The target is an uncharacterized surface protein containing fasciclin (FAS1) repeats, from Acetobacteraceae.

Target sequence: MRFPSLSMLAAAGLLLGAGAARAQDCMAVMAGDSRLSSFVDALNRTGQAELLHGAGPFTVLAPDNGAIDRVPVNIRNDLMGSQPGADIDPVRGPAVVNAQMIDGRHFAREVEGRNRVTVRTRNGNMLVIERGADGQYTLTPERGGFGAGGIRQVEPAHVVQADIPCSNGVVHIVDRVLVR

Starting binder sequence, a 65-residue minibinder: ESPEEKFDRIIAKLVAMIQEGHPKADEAMKLFIEATKAHDEMPPDDVEKMAELVAKLDAAYKKMQ

Computed backbone of the complex, before any changes:
């Protein structure tokens, strides 16, 4: 008569306690993930958190804390403020956040059959989603189109974890903030 | 219990299965994608279509158990 120890039950209990008994919207899903604490703070500071409690559906390309730490200081200030308690620019802050958001549920597995998909973010930018030969997903801004200076060289964002379900959408964790 | 409330309840169960890594997480993900896509394409406030969707979802969920 050999059963898993009490420690297995305790671990499961802790996870269930954090997971909630009801469908969690994308805001709640992200708030429960410690990798996304900086982005959750940015959503609150820019006033975009209320949007993510809405009906959606939407897709969130959520940059992890490392991604937030690596952005240029001007982008970080747009997301977080230049110092504690500093005001967020009411145009640039939401614009950066909306560059991480796509209307509709866009699952990463949609790309499998085509290797390449283009989507429009809420700030109007076009992103190219590609699946590499190694099975990893990358996102890059679509080059060309409008804007001053044309294309600039940017490293692609990699999807750290795809297809995290929410009641009102889907979250993909990415390793870079998607700007422009 | 309204059809919307039942939909949300079943979606929550699917989401929990996926997040926990349940042995049937892949099946739960497929059902979650299918059900939410059908919901997203539905005209708002169509009570009859919503009831049909929920009935199909419930049946599929029970077969998964």
């Amino acid at each position: 008569m050999r059963f898993p120890s009490l420690s297995m039950l305790a671990a499961a209990g802790l996870l269930l306690g954090a997971g909630a008994a009801r469908a969690q919207d994308c805001m709640a899903v992200m708030a429960g993930d410690s990798r996304l604490s900086s982005f959750v703070d940015a959503l609150n500071r820019t006033g975009q958190a209320e949007l993510l409690h809405g009906a959606g559906p939407f897709t969130v390309l959520a940059p992890d804390n490392g991604a937030i730490d690596r952005v240029p200081v001007n982008i970080r200030n747009d997301l977080m403020g230049s110092q504690p308690g500093a005001d967020i620019d009411p145009v640039r802050g939401p614009a950066v956040v909306n560059a991480q958001m796509i209307d509709g549920r866009h699952f990463a597995r949609e790309v499998e059959g085509r290797n390449r998909v283009t989507v429009r973010t809420r700030n109007g930018n076009m992103l190219v989603i590609e699946r590499g030969a190694d099975g990893q997903y990358t996102l890059t801004p679509e080059r060309g189109g409008f804007g001053a200076g044309g294309i600039r060289q940017v490293e692609p964002a990699h999807v750290v974890q795809a297809d995290i379900p929410c009641s009102n959408g889907v979250v993909h964790i990415v390793d870079r903030v998607l700007v422009r | 219990e309204s059809p919307e409330e039942k939909f949300d309840r079943i979606i929550a169960k699917l989401v929990a299965m996926i997040q926990e890594g349940h042995p049937k997480a892949d099946e739960a993900m497929k059902l979650f994608i299918e059900a939410t896509k059908a919901h997203d394409e539905m005209p708002p406030d169509d009570v009859e279509k919503m009831a049909e969707l929920v009935a199909k979802l419930d049946a599929a969920y029970k077969k998964m158990q």

The structures described here, and every gain or loss in binding, are the output of a computational model; none of them was measured in an experiment.

The first mutant carried Asp8→Gln + Val15→Ile, both in the binder's first helix. Asp8 only grazed the target's Ala23, while Val15 lay against the target's Pro165, in a strand. The double mutant was a far better predicted binder than the starting design, and so became the parent. Ile15 now touched Cys166 as well as Pro165, whereas Gln8 made only a glancing approach to Ala21. The extra methylene of isoleucine probably helped to cover this nonpolar patch, though the two edits were not separated.

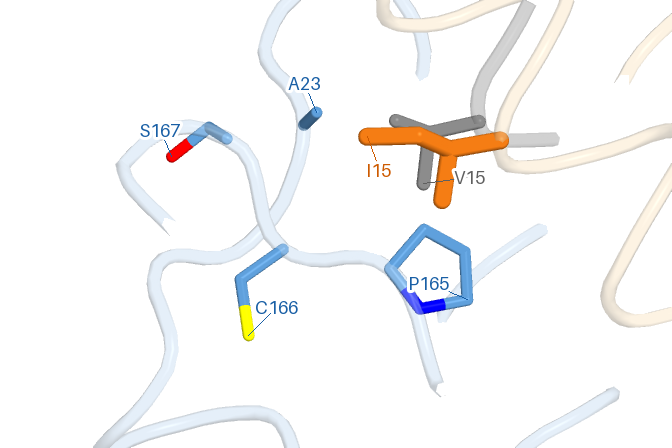
Val15→Ile in the binder, with the old side chain in gray, the new one in orange and the target's Ala23, Pro165, Cys166 and Ser167 in blue. In every panel, a dashed line is a polar contact in that particular model; the discussion ignores those that don't recur across predictions.

The next mutant combined Ala12→Trp + Ile33→Met + Lys37→Gln. In the parent, Ala12 on helix 1 touched the target's Arg22 and Ala23. On helix 2, Ile33 packed against Phe107 and Arg109, and Lys37 formed a salt bridge with Glu110. This mutant was a poorer predicted binder, and the parent stayed. The whole pose shifted: Trp12 met Gln24 instead, Met33 kept its two partners, and Gln37 moved to Phe107. Ile15 gained Ser167. Neutral glutamine cannot replace lysine's charge pairing with Glu110, which may have contributed to the loss.

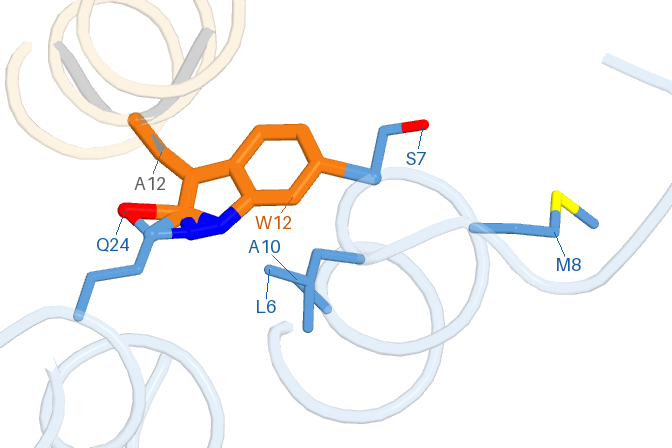
Ala12→Trp, with the old binder laid onto the new pose and the target's Leu6, Ser7, Met8, Ala10 and Gln24 drawn.

Ile18→Thr + Phe32→Met came next, one edit on each helix. Ile18 rested on the target's Pro165, and Phe32 spanned Phe107 and Pro165. The result was a far poorer predicted binder, and the parent was kept. The model no longer settled on a reliable arrangement, so no new contacts can be described. Threonine is more polar than isoleucine, and methionine lacks phenylalanine's ring, so a weakened nonpolar contact around Pro165 is a plausible cause, with the share of each edit unknown.

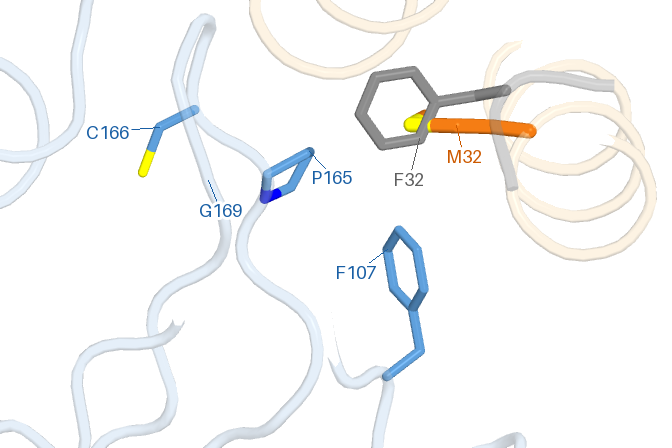
Phe32→Met, with the target's Phe107, Pro165, Cys166 and Gly169 drawn.

Another mutant joined Ile15→Val + Ile33→Leu + Asp40→Asn. Ile15 covered the target's Pro165 and Cys166, Ile33 packed on Phe107 and Arg109, and Asp40, farther along helix 2, touched Pro57 and formed a salt bridge with Arg105. The triple mutant proved a poorer predicted binder and was set aside. In a shifted pose, Val15 touched Ala23 and Ser167 in addition to its earlier partners, and Leu33 kept both of its own. Asn40 hydrogen-bonded through its side chain to the backbone of Arg105, but, being neutral, it could not form the salt bridge. That loss may matter, although Met29 also lost its contacts with Arg109 and Asp163.

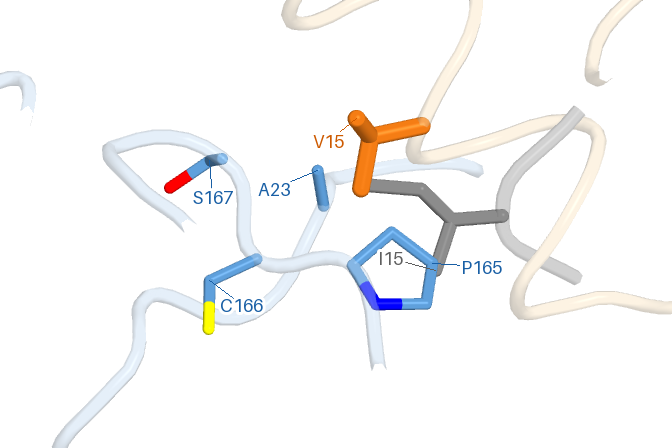
Ile15→Val, with the target's Ala23, Pro165, Cys166 and Ser167 drawn.

Arg9→Trp + Met29→Lys followed. Arg9, on helix 1, came only marginally close to the target's Ala21; Met29, on helix 2, packed against Arg109 and Asp163. Compared with the parent, this was a poorer predicted binder, so neither edit was carried forward. Trp9 did no more than Arg9 had. Lys29 gained a salt bridge with Asp163, as its positive charge allows, but the contact with Arg109 was gone, and so was the salt bridge between the binder's Lys37 and the target's Glu110. One ionic pair thus appeared as another vanished, and like charges on Lys29 and Arg109 may have added to the cost.

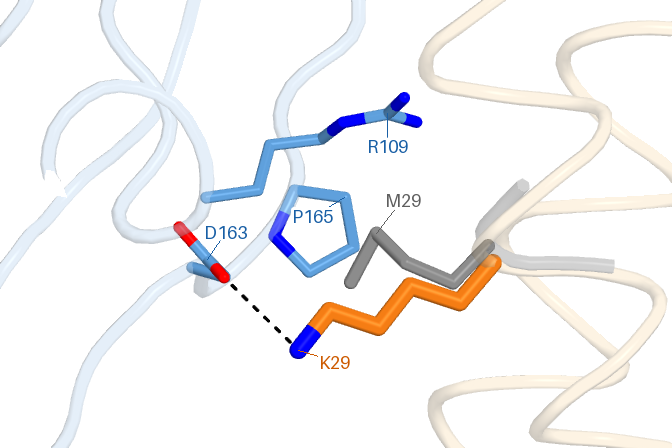
Met29→Lys, with the target's Arg109, Asp163 and Pro165 drawn.

The following mutant had Ala16→Ile + Thr36→Asn. Ala16, on helix 1, had no steady partner on the target, and Thr36, on helix 2, packed against Arg105. Together the edits gave a poorer predicted binder, leaving the parent in place. Yet the local contacts had grown: Ile16 reached Ala21 and Arg22, Asn36 added a hydrogen bond to Arg105, and Ile15 picked up Ala23. Only Asp40's contact with Pro57 was lost. These contacts do not explain the decline.

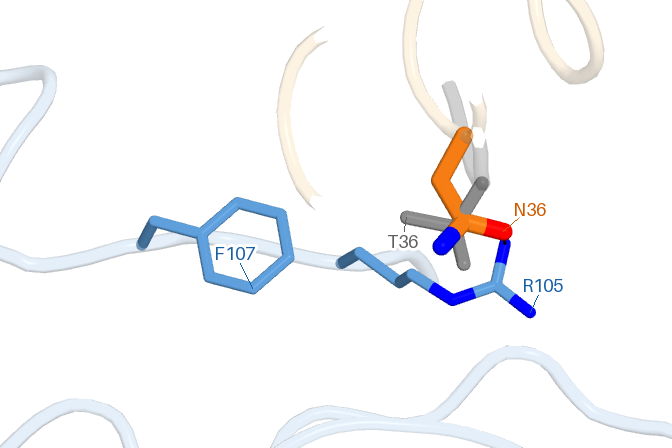
Thr36→Asn, with the target's Arg105 and Phe107 drawn.

A single edit, Ile33→Asp, came next. Ile33 sat on helix 2 against the target's Phe107 and Arg109. This mutant was a far poorer predicted binder, and the parent remained. No dependable pose emerged. Aspartate might have paired with Arg109, but it is short and charged, a likely poor replacement for a nonpolar side chain facing the ring of Phe107.

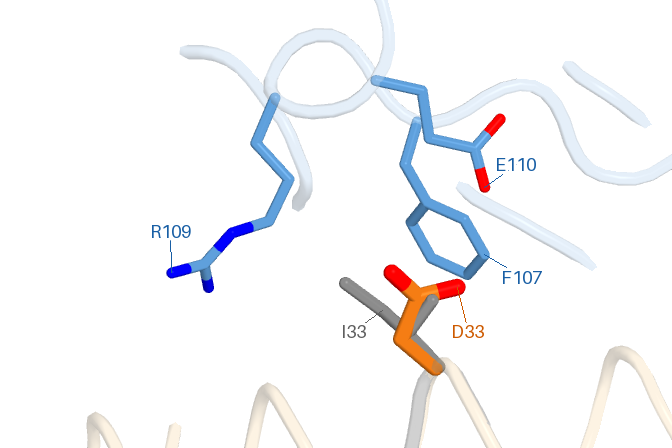
Ile33→Asp, with the mutant laid onto the earlier pose and the target's Phe107, Arg109 and Glu110 drawn.

Ala12→Gln + Met29→Asn + Ile33→Tyr were then made together. In the parent, Ala12 touched the target's Arg22 and Ala23, Met29 packed on Arg109 and Asp163, and Ile33 on Phe107 and Arg109. The triple mutant was a better predicted binder and became the new parent. The pose shifted. The side chain of Gln12 hydrogen-bonded to the backbone of Ser167, Asn29 hydrogen-bonded to Arg109, and Tyr33 covered Phe107, Arg109 and Glu110. Ile15 and Ala16 both gained Ala23, while Asp40 gave up its salt bridge with Arg105. The new polar side chains and the aromatic ring probably made up for that loss, but their shares cannot be told apart here.

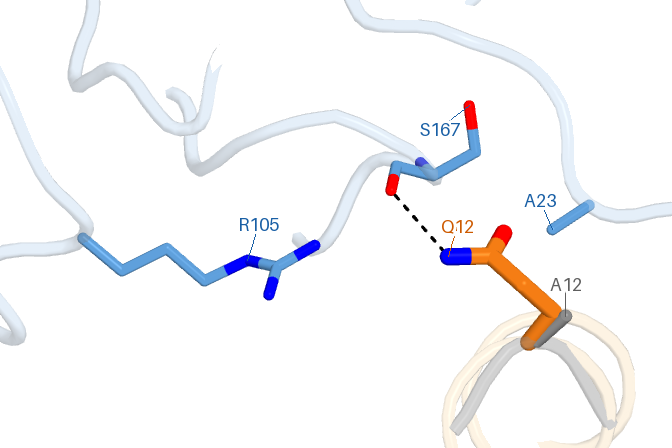
Ala12→Gln, with the old binder laid onto the new pose and the target's Ala23, Arg105 and Ser167 drawn.

On this parent, Gln12→Lys + Ile15→Ala were tried. Gln12 held the backbone of Ser167, and Ile15 packed against the target's Ala23, Pro165, Cys166 and Ser167. The outcome was a far poorer predicted binder, and the parent was retained. Lys12 touched Ala23 and Ser167 without the hydrogen bond, and Ala15 only brushed Cys166 and Ser167. The salt bridge between Asp40 and Arg105 came back, evidently without rescuing the design. Alanine is probably too small to fill the space isoleucine had occupied.

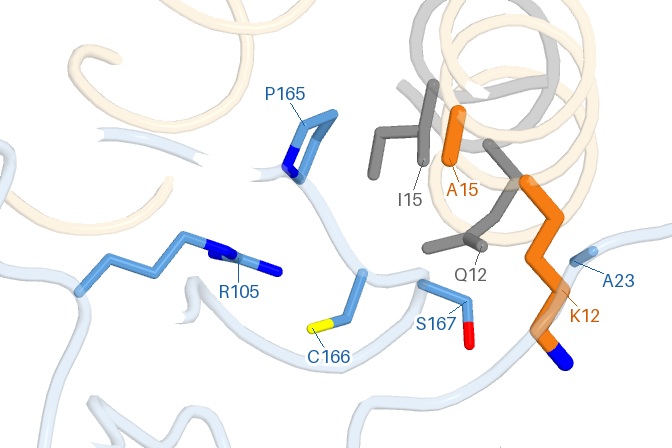
Ile15→Ala and Gln12→Lys, with the target's Ala23, Arg105, Pro165, Cys166 and Ser167 drawn.

Ile11→Gln was tested alone. Ile11, on helix 1, had no steady contact with the target. With this edit the design was a better predicted binder, and it became the parent. Gln11 made only a faint approach to Arg105, and Ala16 lost its contact with Ala21. The contacts therefore leave the gain unexplained; a polar side chain may simply suit a position that does not pack against the target.

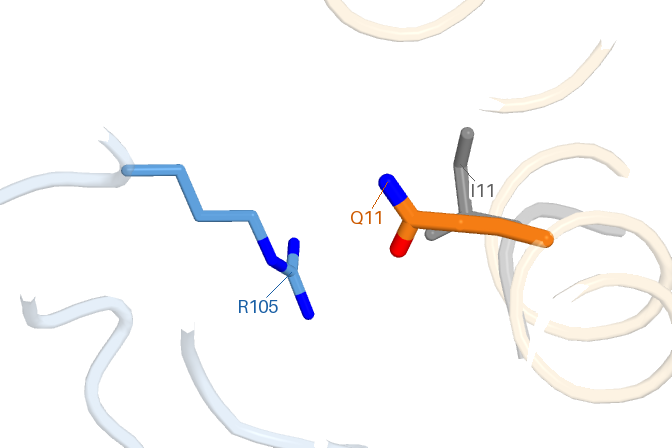
Ile11→Gln, with the target's Arg105 drawn.

Ala16→Pro was also made alone. Ala16 now packed on the target's Ala23, midway along helix 1. The mutant was a far poorer predicted binder, so alanine stayed. Pro16 actually touched more of the target, reaching Ala21, Arg22 and Ala23, but Gln19 lost Ala23 and Gln24, and Lys37 lost its packing on Glu110. Proline fits badly within a helix, and a disturbed helix 1 is the likeliest reason.

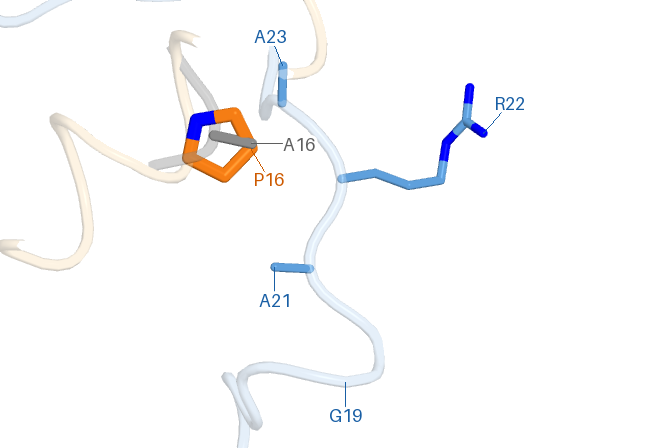
Ala16→Pro, with the target's Gly19, Ala21, Arg22 and Ala23 drawn.

Tyr33→Ile restored the starting residue at that position, with everything else unchanged. Tyr33 packed on the target's Phe107 and Arg109. This was a poorer predicted binder, and tyrosine was kept. Ile33 touched the same two residues, but the hydrogen bond from Asn29 to Arg109 disappeared. The aromatic ring therefore seems to offer something isoleucine does not, perhaps a better match to Phe107.

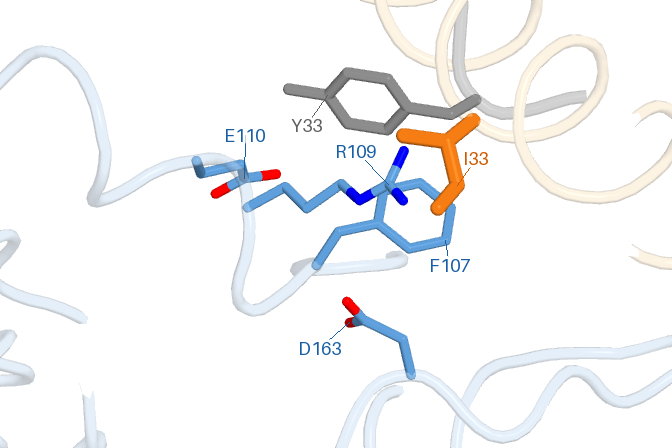
Tyr33→Ile, with the target's Phe107, Arg109, Glu110 and Asp163 drawn.

The same edit then appeared with a partner, as Gln12→Ser + Tyr33→Ile. Gln12 still held the backbone of Ser167, and Tyr33 its two partners. The pair gave a far poorer predicted binder, a larger drop than Tyr33→Ile alone, and the parent stood. Ser12 barely reached Ala23, and the hydrogen bond from Asn29 to Arg109 and the salt bridge from Lys37 to Glu110 were both lost. Serine is probably too short to do glutamine's work.

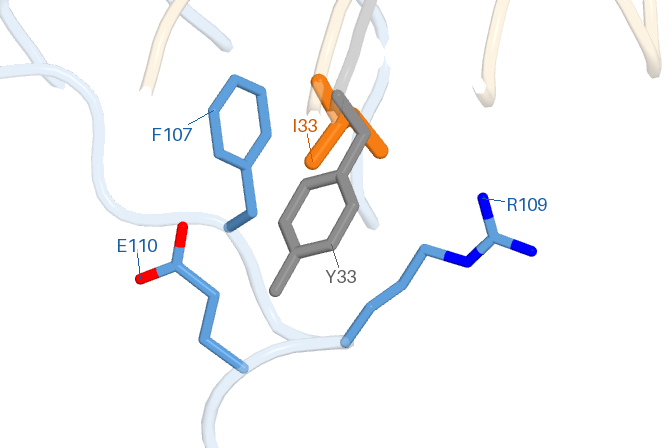
Tyr33→Ile in the double mutant, with the target's Phe107, Arg109 and Glu110 drawn.

Gln12→Met + Glu20→Asp + Tyr33→Glu changed three positions. Gln12 and Tyr33 had the roles just described, and Glu20, near the end of helix 1, lightly met the target's Gly19 and Ala20. The mutant was a far poorer predicted binder and was dropped. The model gave no trustworthy pose. Glutamate at 33 puts a charge where a ring had faced Phe107, a likely contributor, but the three edits cannot be disentangled.

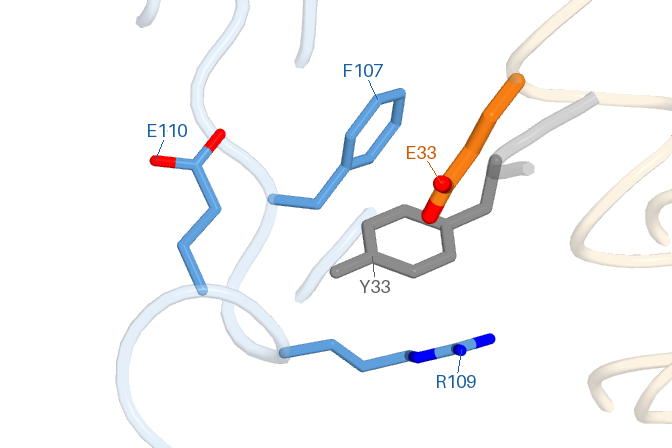
Tyr33→Glu, with the target's Phe107, Arg109 and Glu110 drawn.

Gln12→Lys + Ala16→Asp + Asn29→Lys likewise altered three positions. Gln12 bonded to the backbone of Ser167, Ala16 packed on Ala23, and Asn29 hydrogen-bonded to Arg109. Again the result was a far poorer predicted binder, and the parent was unchanged. With no reliable pose, the new contacts are unknown. Lysine at 29 would bring a positive charge toward Arg109, which may have hurt, though any of the three could be responsible.

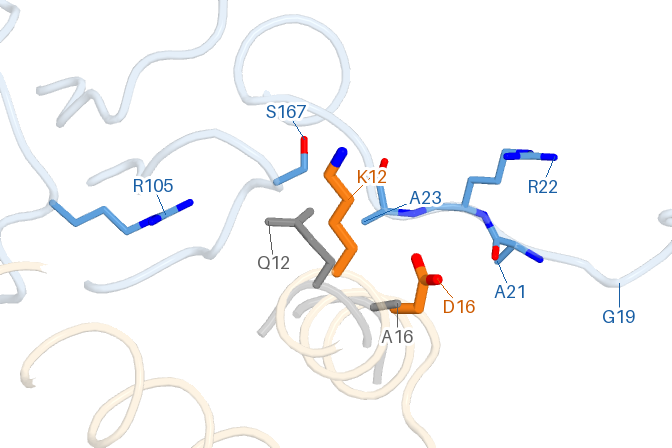
Gln12→Lys and Ala16→Asp, with the target's Gly19, Ala21, Arg22, Ala23, Arg105 and Ser167 drawn.

The best design overall was the Ile11→Gln mutant, which also carries Asp8→Gln, Ala12→Gln, Val15→Ile, Met29→Asn and Ile33→Tyr. It was a far better predicted binder than the starting design.

Final binder sequence: ESPEEKFQRIQQKLIAMIQEGHPKADEANKLFYEATKAHDEMPPDDVEKMAELVAKLDAAYKKMQ

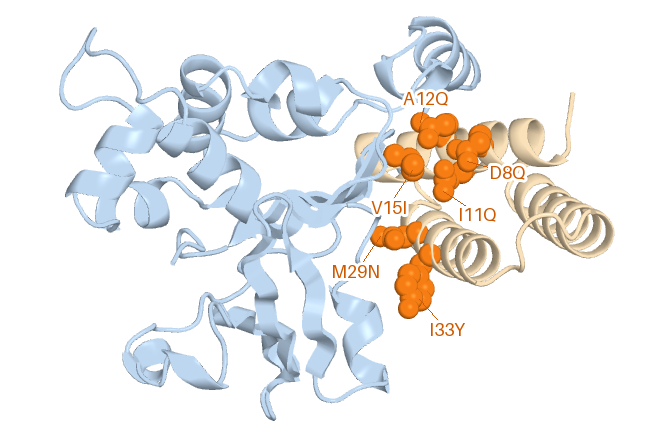
The whole final complex, with the target in pale blue, the binder in pale orange and the side chains that differ from the start as orange spheres.

For this target, the predictions favor a nonpolar core flanked by well-placed polar groups. At the core, position 15 wants a branched nonpolar side chain large enough to cover Pro165 and Cys166: isoleucine appeared in the best designs, and alanine, tested alongside another edit, fared badly. Ile18 and Phe32 also press on Pro165, and are best left nonpolar, though they were only changed together. Position 33 favors an aromatic residue against Phe107 and Arg109. Tyrosine beat isoleucine in a direct comparison, and acidic residues there went with the loss of a reliable pose.

Around that core, glutamine at 12 can reach the backbone of Ser167, and each replacement tried came with a poorer prediction, always in company with other edits. Asparagine at 29 suits Arg109, whereas lysine there was never part of an improvement. Lys37 is worth keeping for its salt bridge with Glu110. Position 16 favors a small, helix-friendly alanine close to Ala23; proline is to be avoided, and larger or charged residues showed no benefit. Glutamine is favored at 11 even without a firm contact. Finally, more contacts did not guarantee a better prediction, and the salt bridge between Asp40 and Arg105 proved dispensable.